Interviewer: The target is serine hydroxymethyltransferase from Bacilli: MIVRERENEFVLIEQDHHARASGDMMAYWRDSLFLGKEWRHSVNYAISQHDCGWKPFDKAPFWNDKKRAPHTFMDFPLSSKLVLYKQGIDQVEERDRYAALLCSVHFSSFLTHEAAEEAKKFVAQEKQRQERLMDSLEILNQSFLPFHYGLLQLGDNLSLYICLNEPGTTKEKEHPFFRNGIPLSPALNEIKKEKIQLYWRDNQTIVLDTFPFKEELTVSIKQKTVSKESIAAKGFLESYQKAGFQHMTVRLTTQNN

The starting binder is a nanobody: QVQLQESGGGLVQAGGSLRLSCAASGRYFRYYSMGWFRQAPGKEREFVAAISSLVLRPYDADSVKGRFAISRDNAKNTVYLQMNSLKPEDTAVYYCAAGLLTDKVTSPEDFDYWGQGTQVTVSS

Predicted starting complex, target first:
Amino acid sequence: MIVRERENEFVLIEQDHHARASGDMMAYWRDSLFLGKEWRHSVNYAISQHDCGWKPFDKAPFWNDKKRAPHTFMDFPLSSKLVLYKQGIDQVEERDRYAALLCSVHFSSFLTHEAAEEAKKFVAQEKQRQERLMDSLEILNQSFLPFHYGLLQLGDNLSLYICLNEPGTTKEKEHPFFRNGIPLSPALNEIKKEKIQLYWRDNQTIVLDTFPFKEELTVSIKQKTVSKESIAAKGFLESYQKAGFQHMTVRLTTQNN
Amino acid sequence: QVQLQESGGGLVQAGGSLRLSCAASGRYFRYYSMGWFRQAPGKEREFVAAISSLVLRPYDADSVKGRFAISRDNAKNTVYLQMNSLKPEDTAVYYCAAGLLTDKVTSPEDFDYWGQGTQVTVSS
Repeated sequence: MIVRERENEFVLIEQDHHARASGDMMAYWRDSLFLGKEWRHSVNYAISQHDCGWKPFDKAPFWNDKKRAPHTFMDFPLSSKLVLYKQGIDQVEERDRYAALLCSVHFSSFLTHEAAEEAKKFVAQEKQRQERLMDSLEILNQSFLPFHYGLLQLGDNLSLYICLNEPGTTKEKEHPFFRNGIPLSPALNEIKKEKIQLYWRDNQTIVLDTFPFKEELTVSIKQKTVSKESIAAKGFLESYQKAGFQHMTVRLTTQNN
Repeated sequence: QVQLQESGGGLVQAGGSLRLSCAASGRYFRYYSMGWFRQAPGKEREFVAAISSLVLRPYDADSVKGRFAISRDNAKNTVYLQMNSLKPEDTAVYYCAAGLLTDKVTSPEDFDYWGQGTQVTVSS
């Protein structure tokens, strides 16, 4: 669950909805800049589905008693995250083996520096999955995998930029993760930049200094708003399940002037 | 399953040069990030240089920047470490390392497979 806290309420975004928004944005990548076009469907599927393992957990989200807030994807218990990551990659693999390879690399990289033995075991198991998938896909000498992984990283970071910031926030008040812009993988070298610099021009508009998409686009992300008063009266789970989904809509543009 | 064989170590005078080679077994070499680490007696293994298979650029430790250069030859399944302007503090066992599809390459934990090491000794 992605959580923004306000004075009297929480804004809650399911990981699956954030990942789908990542896929929706990255589907706009310019055709002339897309390497390995035969894999485009698989790459879009990987980006859109990379958090699908969160679905059952975010539909019945957990309260963090210590923080007096919903559990976020950052503070969710490690043992449970490892299970849902594996289940998510397994589900992606049933539909698309190349997409599962990309998702496996993504989560392995996320956990490589974790000290816990269970995390080390997860990374080792995912490395074995990656070897098996490379064998079965016969992609042994293809040079575009770093580019596709770079697209997944960028899509994930762009969606998190939208989800973790209050719409219309100032650059100084942005989540610290985005202080210096969004890094671009060197494998996206046709862009010829190391980072995308971006900011909220208003509560519905984000300006990017580098625009790799074929046209300006609108992103729509499902969210729930749950009041702290409702949580105090009914508890968090009931309050979340009874709240309706609303859409946060954001325009991505280059128009600063 | 990757096996790594280092070569090219030895004794050299300060200011000299040495080239280390690491031959890798396996047919997926281009998908392995390749790195060099070193360990002096009583010290922890430290990062020297690496090339990420996902980011496709070299990384150097600050202590060797401008003196050492990593390169790879995918046709020969080999990674190299060119060491120039060698100093006595470069004396260590140098290890070749390989990590499947890793974007981070500056920690020993980023790598899955290790060579046996080759001794480099720099005399003053």

How does it sit?

Designer: Numbering each chain sequentially, the binder's Tyr28, Tyr31 and Leu100 gather around target Met134, while its Leu54 and Leu101 rest on target Val105. Salt bridges and hydrogen bonds flank these hydrophobic contacts. All the structures here are computed models, and the binding outcomes are predictions drawn from them, not measurements.

Interviewer: What happens in the first round, with Y28R and V55G?

Designer: The pair is far inferior by the score. In CDR1, Tyr28 lies against target Met134, Asp135 and Leu140, and in CDR2, Val55 meets target Pro186. The variant has no reliable placement, and neither swap can be singled out.

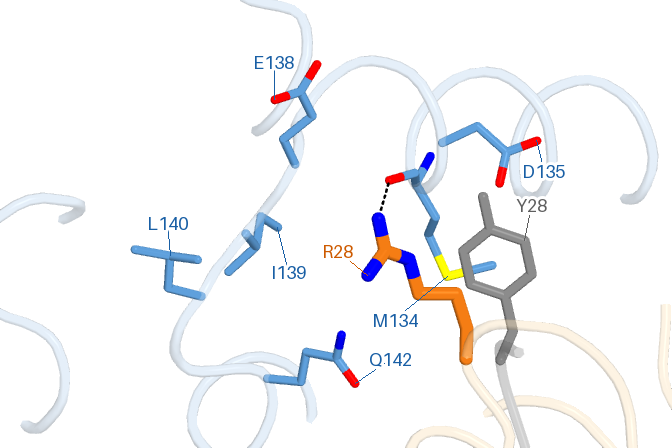
Y28R is shown near target Met134, Asp135 and Leu140, with the old side chain gray, the new one orange and target residues blue. These views use one predicted model apiece and draw its polar contacts as dashes; a bond that most other predictions lack is treated as absent in the text.

Interviewer: And Y28D alone?

Designer: It is predicted to weaken binding. Aspartate gives up tyrosine's packing and its hydrogen bond to target Asp135, finding no lasting partner. A short acid probably suits neither the hydrophobic patch nor the neighbouring negative charge.

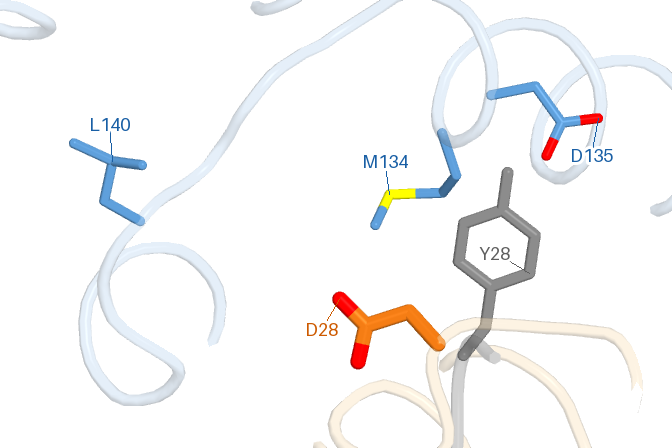
Y28D appears beside target Met134, Asp135 and Leu140.

Interviewer: What about L56W with L100E?

Designer: Predicted binding weakens sharply. Leu56 in CDR2 normally touches target Pro146, and Leu100 in CDR3 lies along target Lys127, Glu131 and Met134. The new contacts are uncertain, but tryptophan may crowd its site, or glutamate may repel target Glu131.

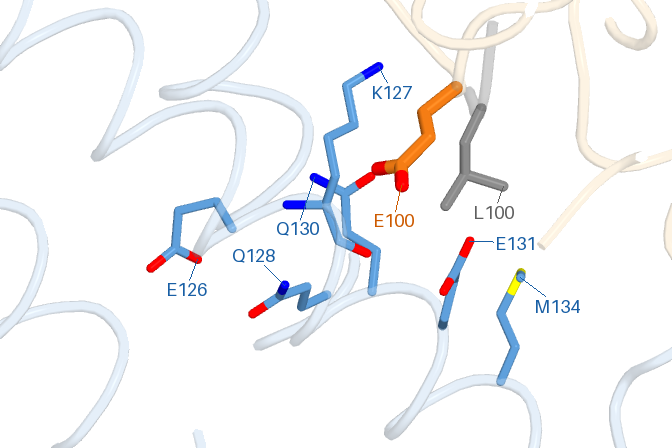
L100E is overlaid on the earlier pose near target Lys127, Glu131 and Met134.

Interviewer: How does L101P fare?

Designer: By the score, it is far inferior. The CDR3 leucine covers target Val105, whereas the proline variant finds no dependable fit. Proline has less reach and restricts the backbone, so it could disturb both packing and loop shape.

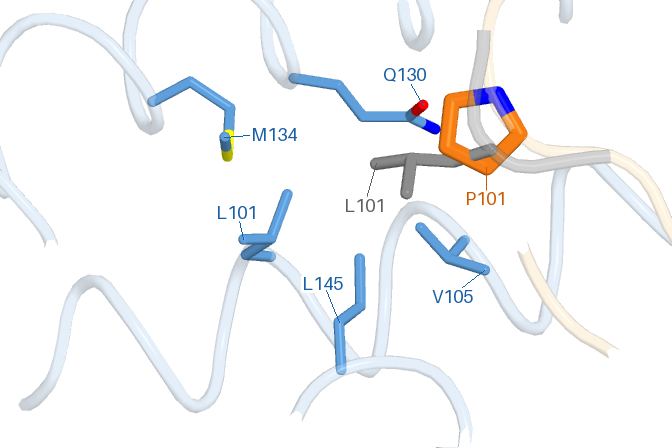
The binder's L101P is drawn with target Val105, Met134 and Leu145.

Interviewer: Suppose V55P comes with D103E?

Designer: That is predicted to weaken binding greatly. Proline still meets target Pro186, and glutamate in CDR3 keeps the hydrogen bonds to target Ser109, Tyr149 and Gln153. Elsewhere, Tyr31 loses target Leu140 and Leu56 loses target Pro146, while the binder's Leu54 and Leu101 gain packing. These contacts don't explain so large a drop.

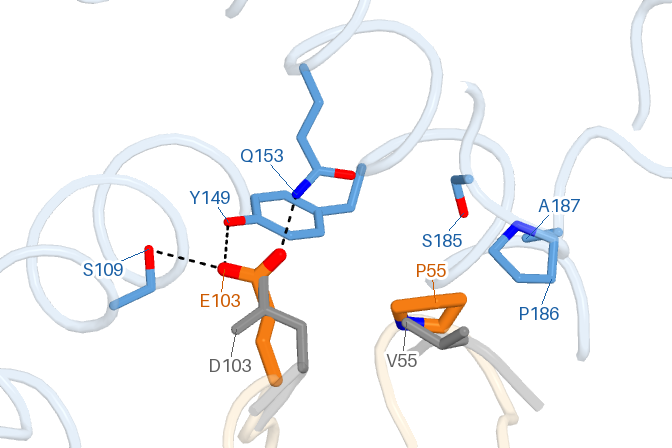
D103E and V55P are shown with target Ser109, Tyr149, Gln153 and Pro186.

Interviewer: What do L101H and D110Y do?

Designer: They leave the design far inferior by the score, with no trustworthy pose. Histidine brings polarity where leucine meets target Val105, and bulky tyrosine replaces a CDR3 aspartate hydrogen-bonded to target His113. Either could be responsible.

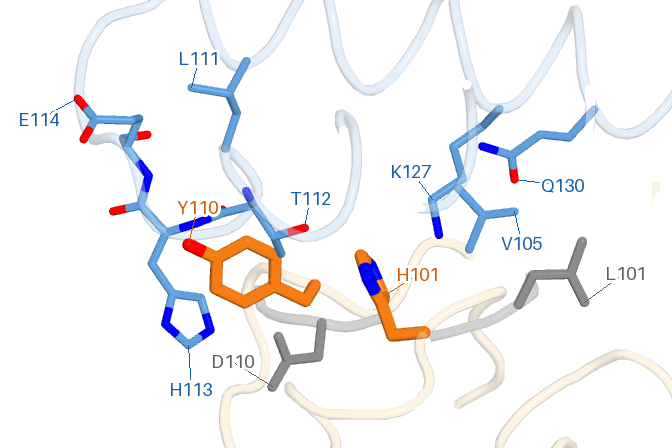
L101H and D110Y are laid onto the earlier pose near target Val105 and His113.

Interviewer: And L101Y with K104R?

Designer: Binding is predicted to weaken greatly, and the arrangement is unresolved. Tyrosine may be too large for leucine's place on target Val105, or arginine may disrupt the hydrogen bond from CDR3's Lys104 to the backbone of target Ser109.

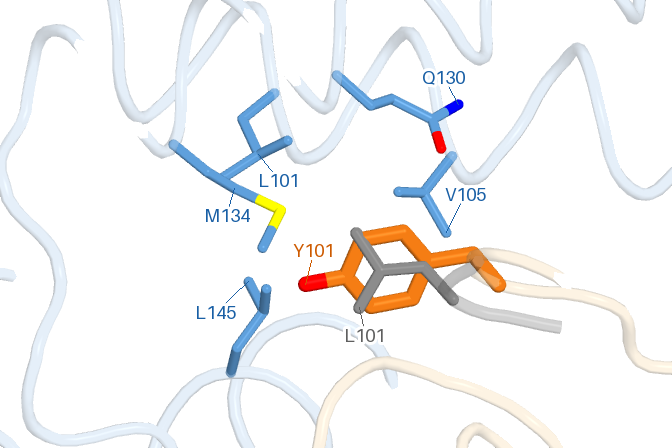
The binder's L101Y appears with target Val105, Gln130 and Leu145.

Interviewer: How about R30K and D112R?

Designer: Together they are far inferior by the score. Arg30 in CDR1 contacts target Asn141, and Asp112 in CDR3 forms a salt bridge with target Lys127. The variant cannot be placed reliably, though putting a positive charge opposite that lysine is a plausible cause.

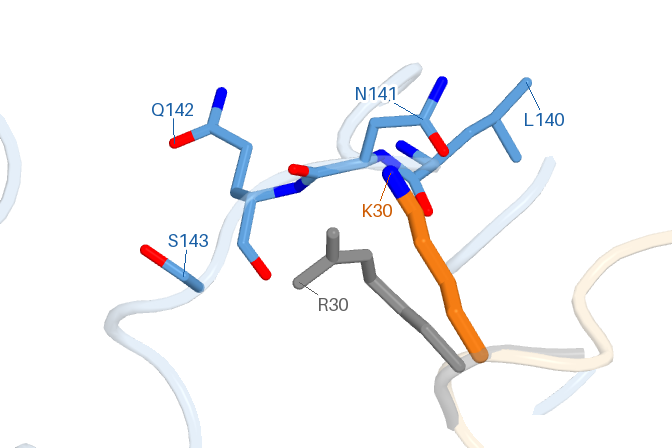
R30K is superimposed on the earlier pose beside target Asn141 and Gln142.

Interviewer: What does V55P do by itself?

Designer: It is predicted to weaken binding severely. Valine rests on target Pro186, but this time the proline variant has no convincing pose, perhaps because it constrains CDR2. This swap alone could account for the drop when paired with D103E.

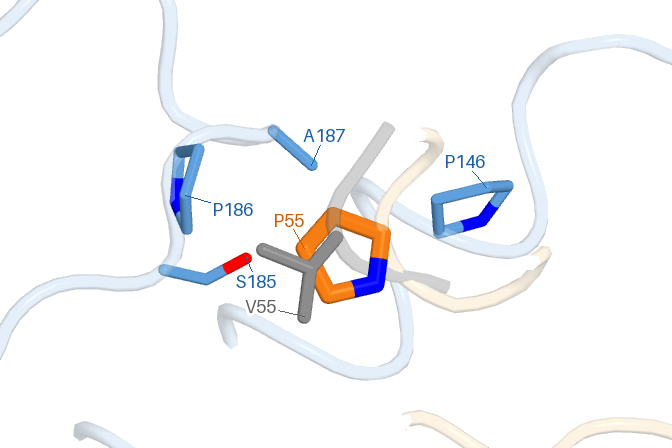
V55P is drawn near target Ser185, Pro186 and Ala187.

Interviewer: And D112L?

Designer: The result is far inferior by the score, with uncertain geometry. Leucine cannot reproduce aspartate's salt bridge to target Lys127, which suggests that this charge pair matters.

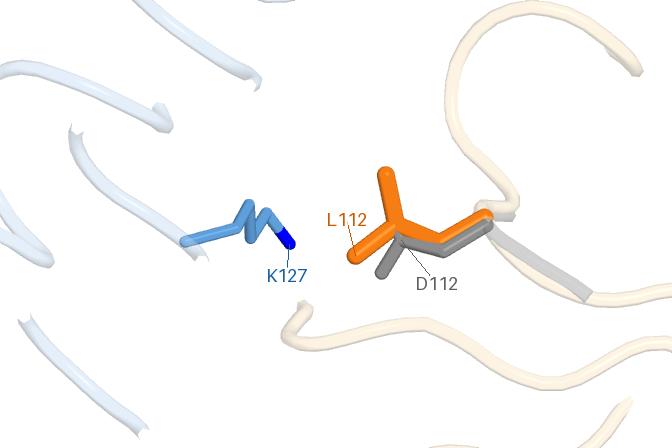
D112L is overlaid on the earlier pose beside target Lys127.

Interviewer: What comes of L54Y with L100M?

Designer: Predicted binding weakens greatly. Leu54 in CDR2 nestles against target Val105 and Tyr149, and Leu100 reaches target Met134. No clear complex emerges with the replacements. Both can make hydrophobic contacts, so shape may matter at one or both sites.

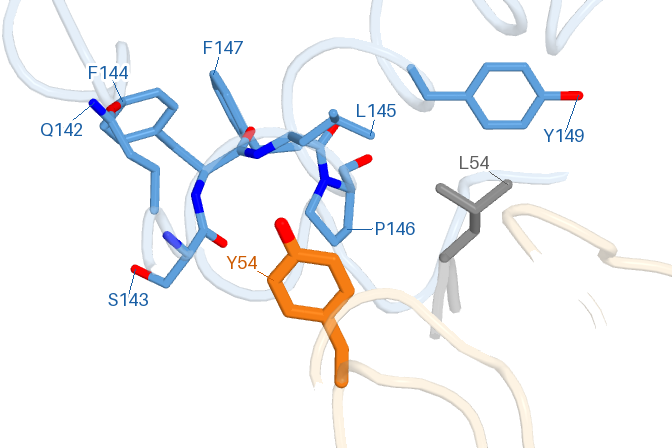
L54Y is laid onto the earlier pose near target Leu145, Pro146 and Tyr149.

Interviewer: And L56W with D110K?

Designer: This pair is far inferior by the score, so the starting design remains the running best. Without a dependable pose, I can only suggest that tryptophan crowds target Pro146 or that lysine suits target His113 less well than aspartate does.

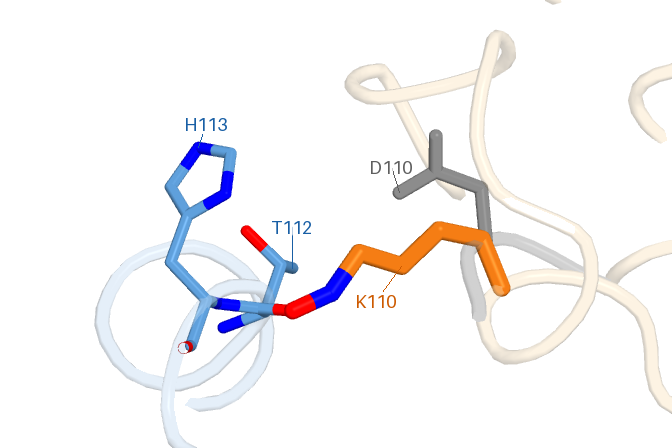
D110K appears beside target Thr112 and His113.

Interviewer: What about Y28R with R57G?

Designer: It is superior by the score and becomes the running best. Arg28 keeps contact with target Met134 and forms a salt bridge to target Asp135. In CDR2, Arg57 only grazes target Pro186, and glycine has no steady partner. Tyr31 gains packing on target Gln142 and Leu101 on target Leu145, although Tyr31 loses a hydrogen bond and Val55 leaves target Pro186. The contrast with the first round suggests that V55G hurts, R57G helps, or both.

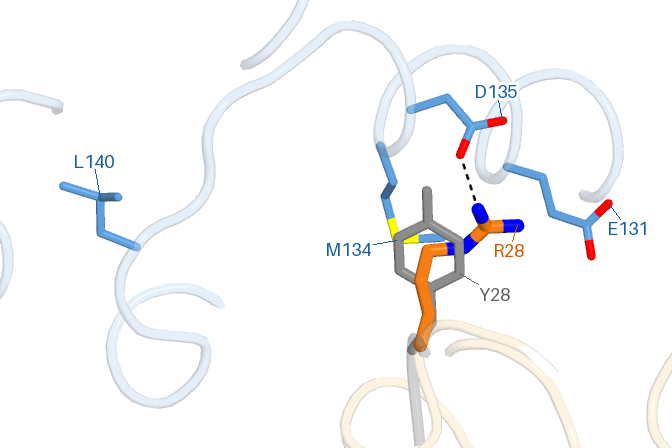
Y28R is shown with target Glu131, Met134 and Asp135.

Interviewer: On that background, what do L101N and D103V do?

Designer: They are predicted to weaken binding drastically, and the pose becomes unreliable. Asparagine puts a polar group where leucine meets target Val105 and Leu145, while valine cannot make aspartate's hydrogen bonds to target Ser109 and Tyr149. Either mismatch might suffice.

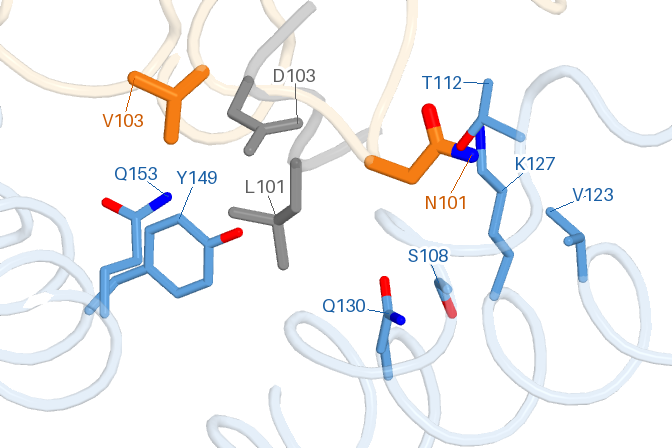
L101N and D103V are overlaid on the earlier pose near target Gln130, Tyr149 and Gln153.

Interviewer: How does a round with R28G and S53F go?

Designer: The variant is far inferior by the score. Ser53 in CDR2 merely brushes target Pro146, whereas phenylalanine covers target Gln142, Leu145 and Pro146. But glycine forfeits arginine's packing and salt bridge, and Tyr31 leaves target Ile139. The added contacts apparently don't compensate, and may carry their own cost.

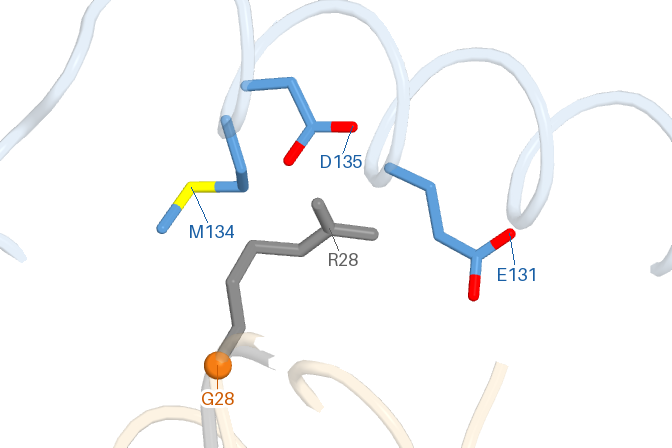
R28G is drawn with target Glu131, Met134 and Asp135.

Interviewer: And R28G with G57K?

Designer: That combination is predicted to weaken binding. Gly28 scarcely reaches target Leu140, and Lys57, like the glycine it replaces, has no lasting contact. Val55 regains target Pro186 and the binder's Gln1 and Tyr31 gain hydrogen bonds, but losing arginine's hold on target Met134 and Asp135 probably outweighs that.

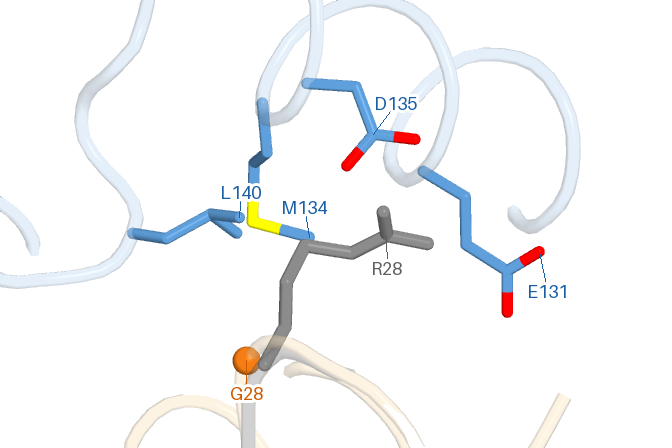
R28G appears near target Met134, Asp135 and Leu140.

Interviewer: What does D110S do?

Designer: It is predicted to strengthen binding and joins the running best. Aspartate's hydrogen bond to target His113 gives way to a backbone hydrogen bond with target Lys127. Lys104 gains packing on target Thr112 while losing its bond to the backbone of target Ser109. A small, neutral residue may let CDR3 settle more comfortably.

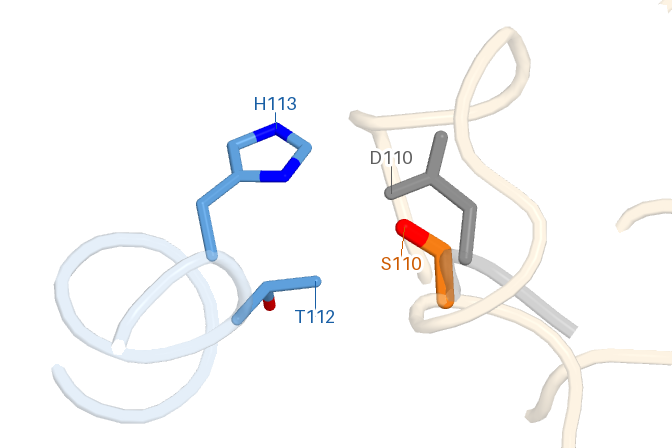
D110S is shown beside target Thr112 and His113.

Interviewer: Which design is best overall?

Designer: The one carrying Y28R, R57G and D110S, which is superior to the start by the score and has a confidently modelled interface: QVQLQESGGGLVQAGGSLRLSCAASGRRFRYYSMGWFRQAPGKEREFVAAISSLVLGPYDADSVKGRFAISRDNAKNTVYLQMNSLKPEDTAVYYCAAGLLTDKVTSPESFDYWGQGTQVTVSS

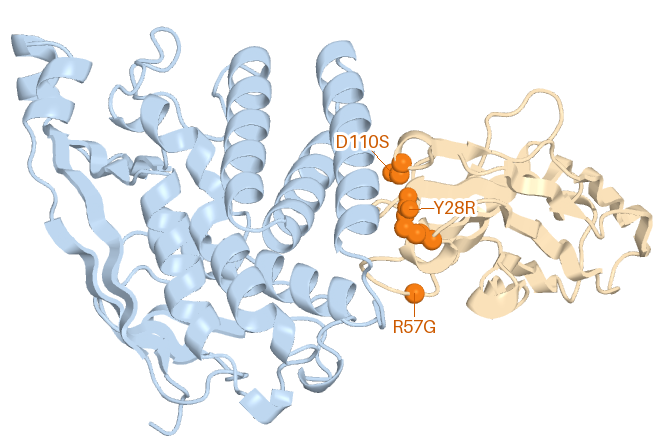
The whole final complex shows the target in pale blue, the binder in pale orange and the changed side chains as orange spheres.

Interviewer: So what does this target want from a binder?

Designer: The predictions favor keeping the binder's Tyr31 and leucines 54, 56, 100 and 101 over target Val105, Met134, Leu145 and Pro146. Around them, they favor complementary polar groups: Arg27 and Arg28 against target Asp135, Asp112 against target Lys127, Tyr32 bonding to target Glu131, and Asp103 bonding to target Ser109 and Tyr149. At binder position 110, they prefer small, neutral serine.

Single swaps argue against aspartate at binder position 28, proline at 55 or 101, and leucine in place of the acid at 112. Glycine at 28 and bulky or polar replacements for the leucines also look unfavorable, though that evidence comes only from paired swaps.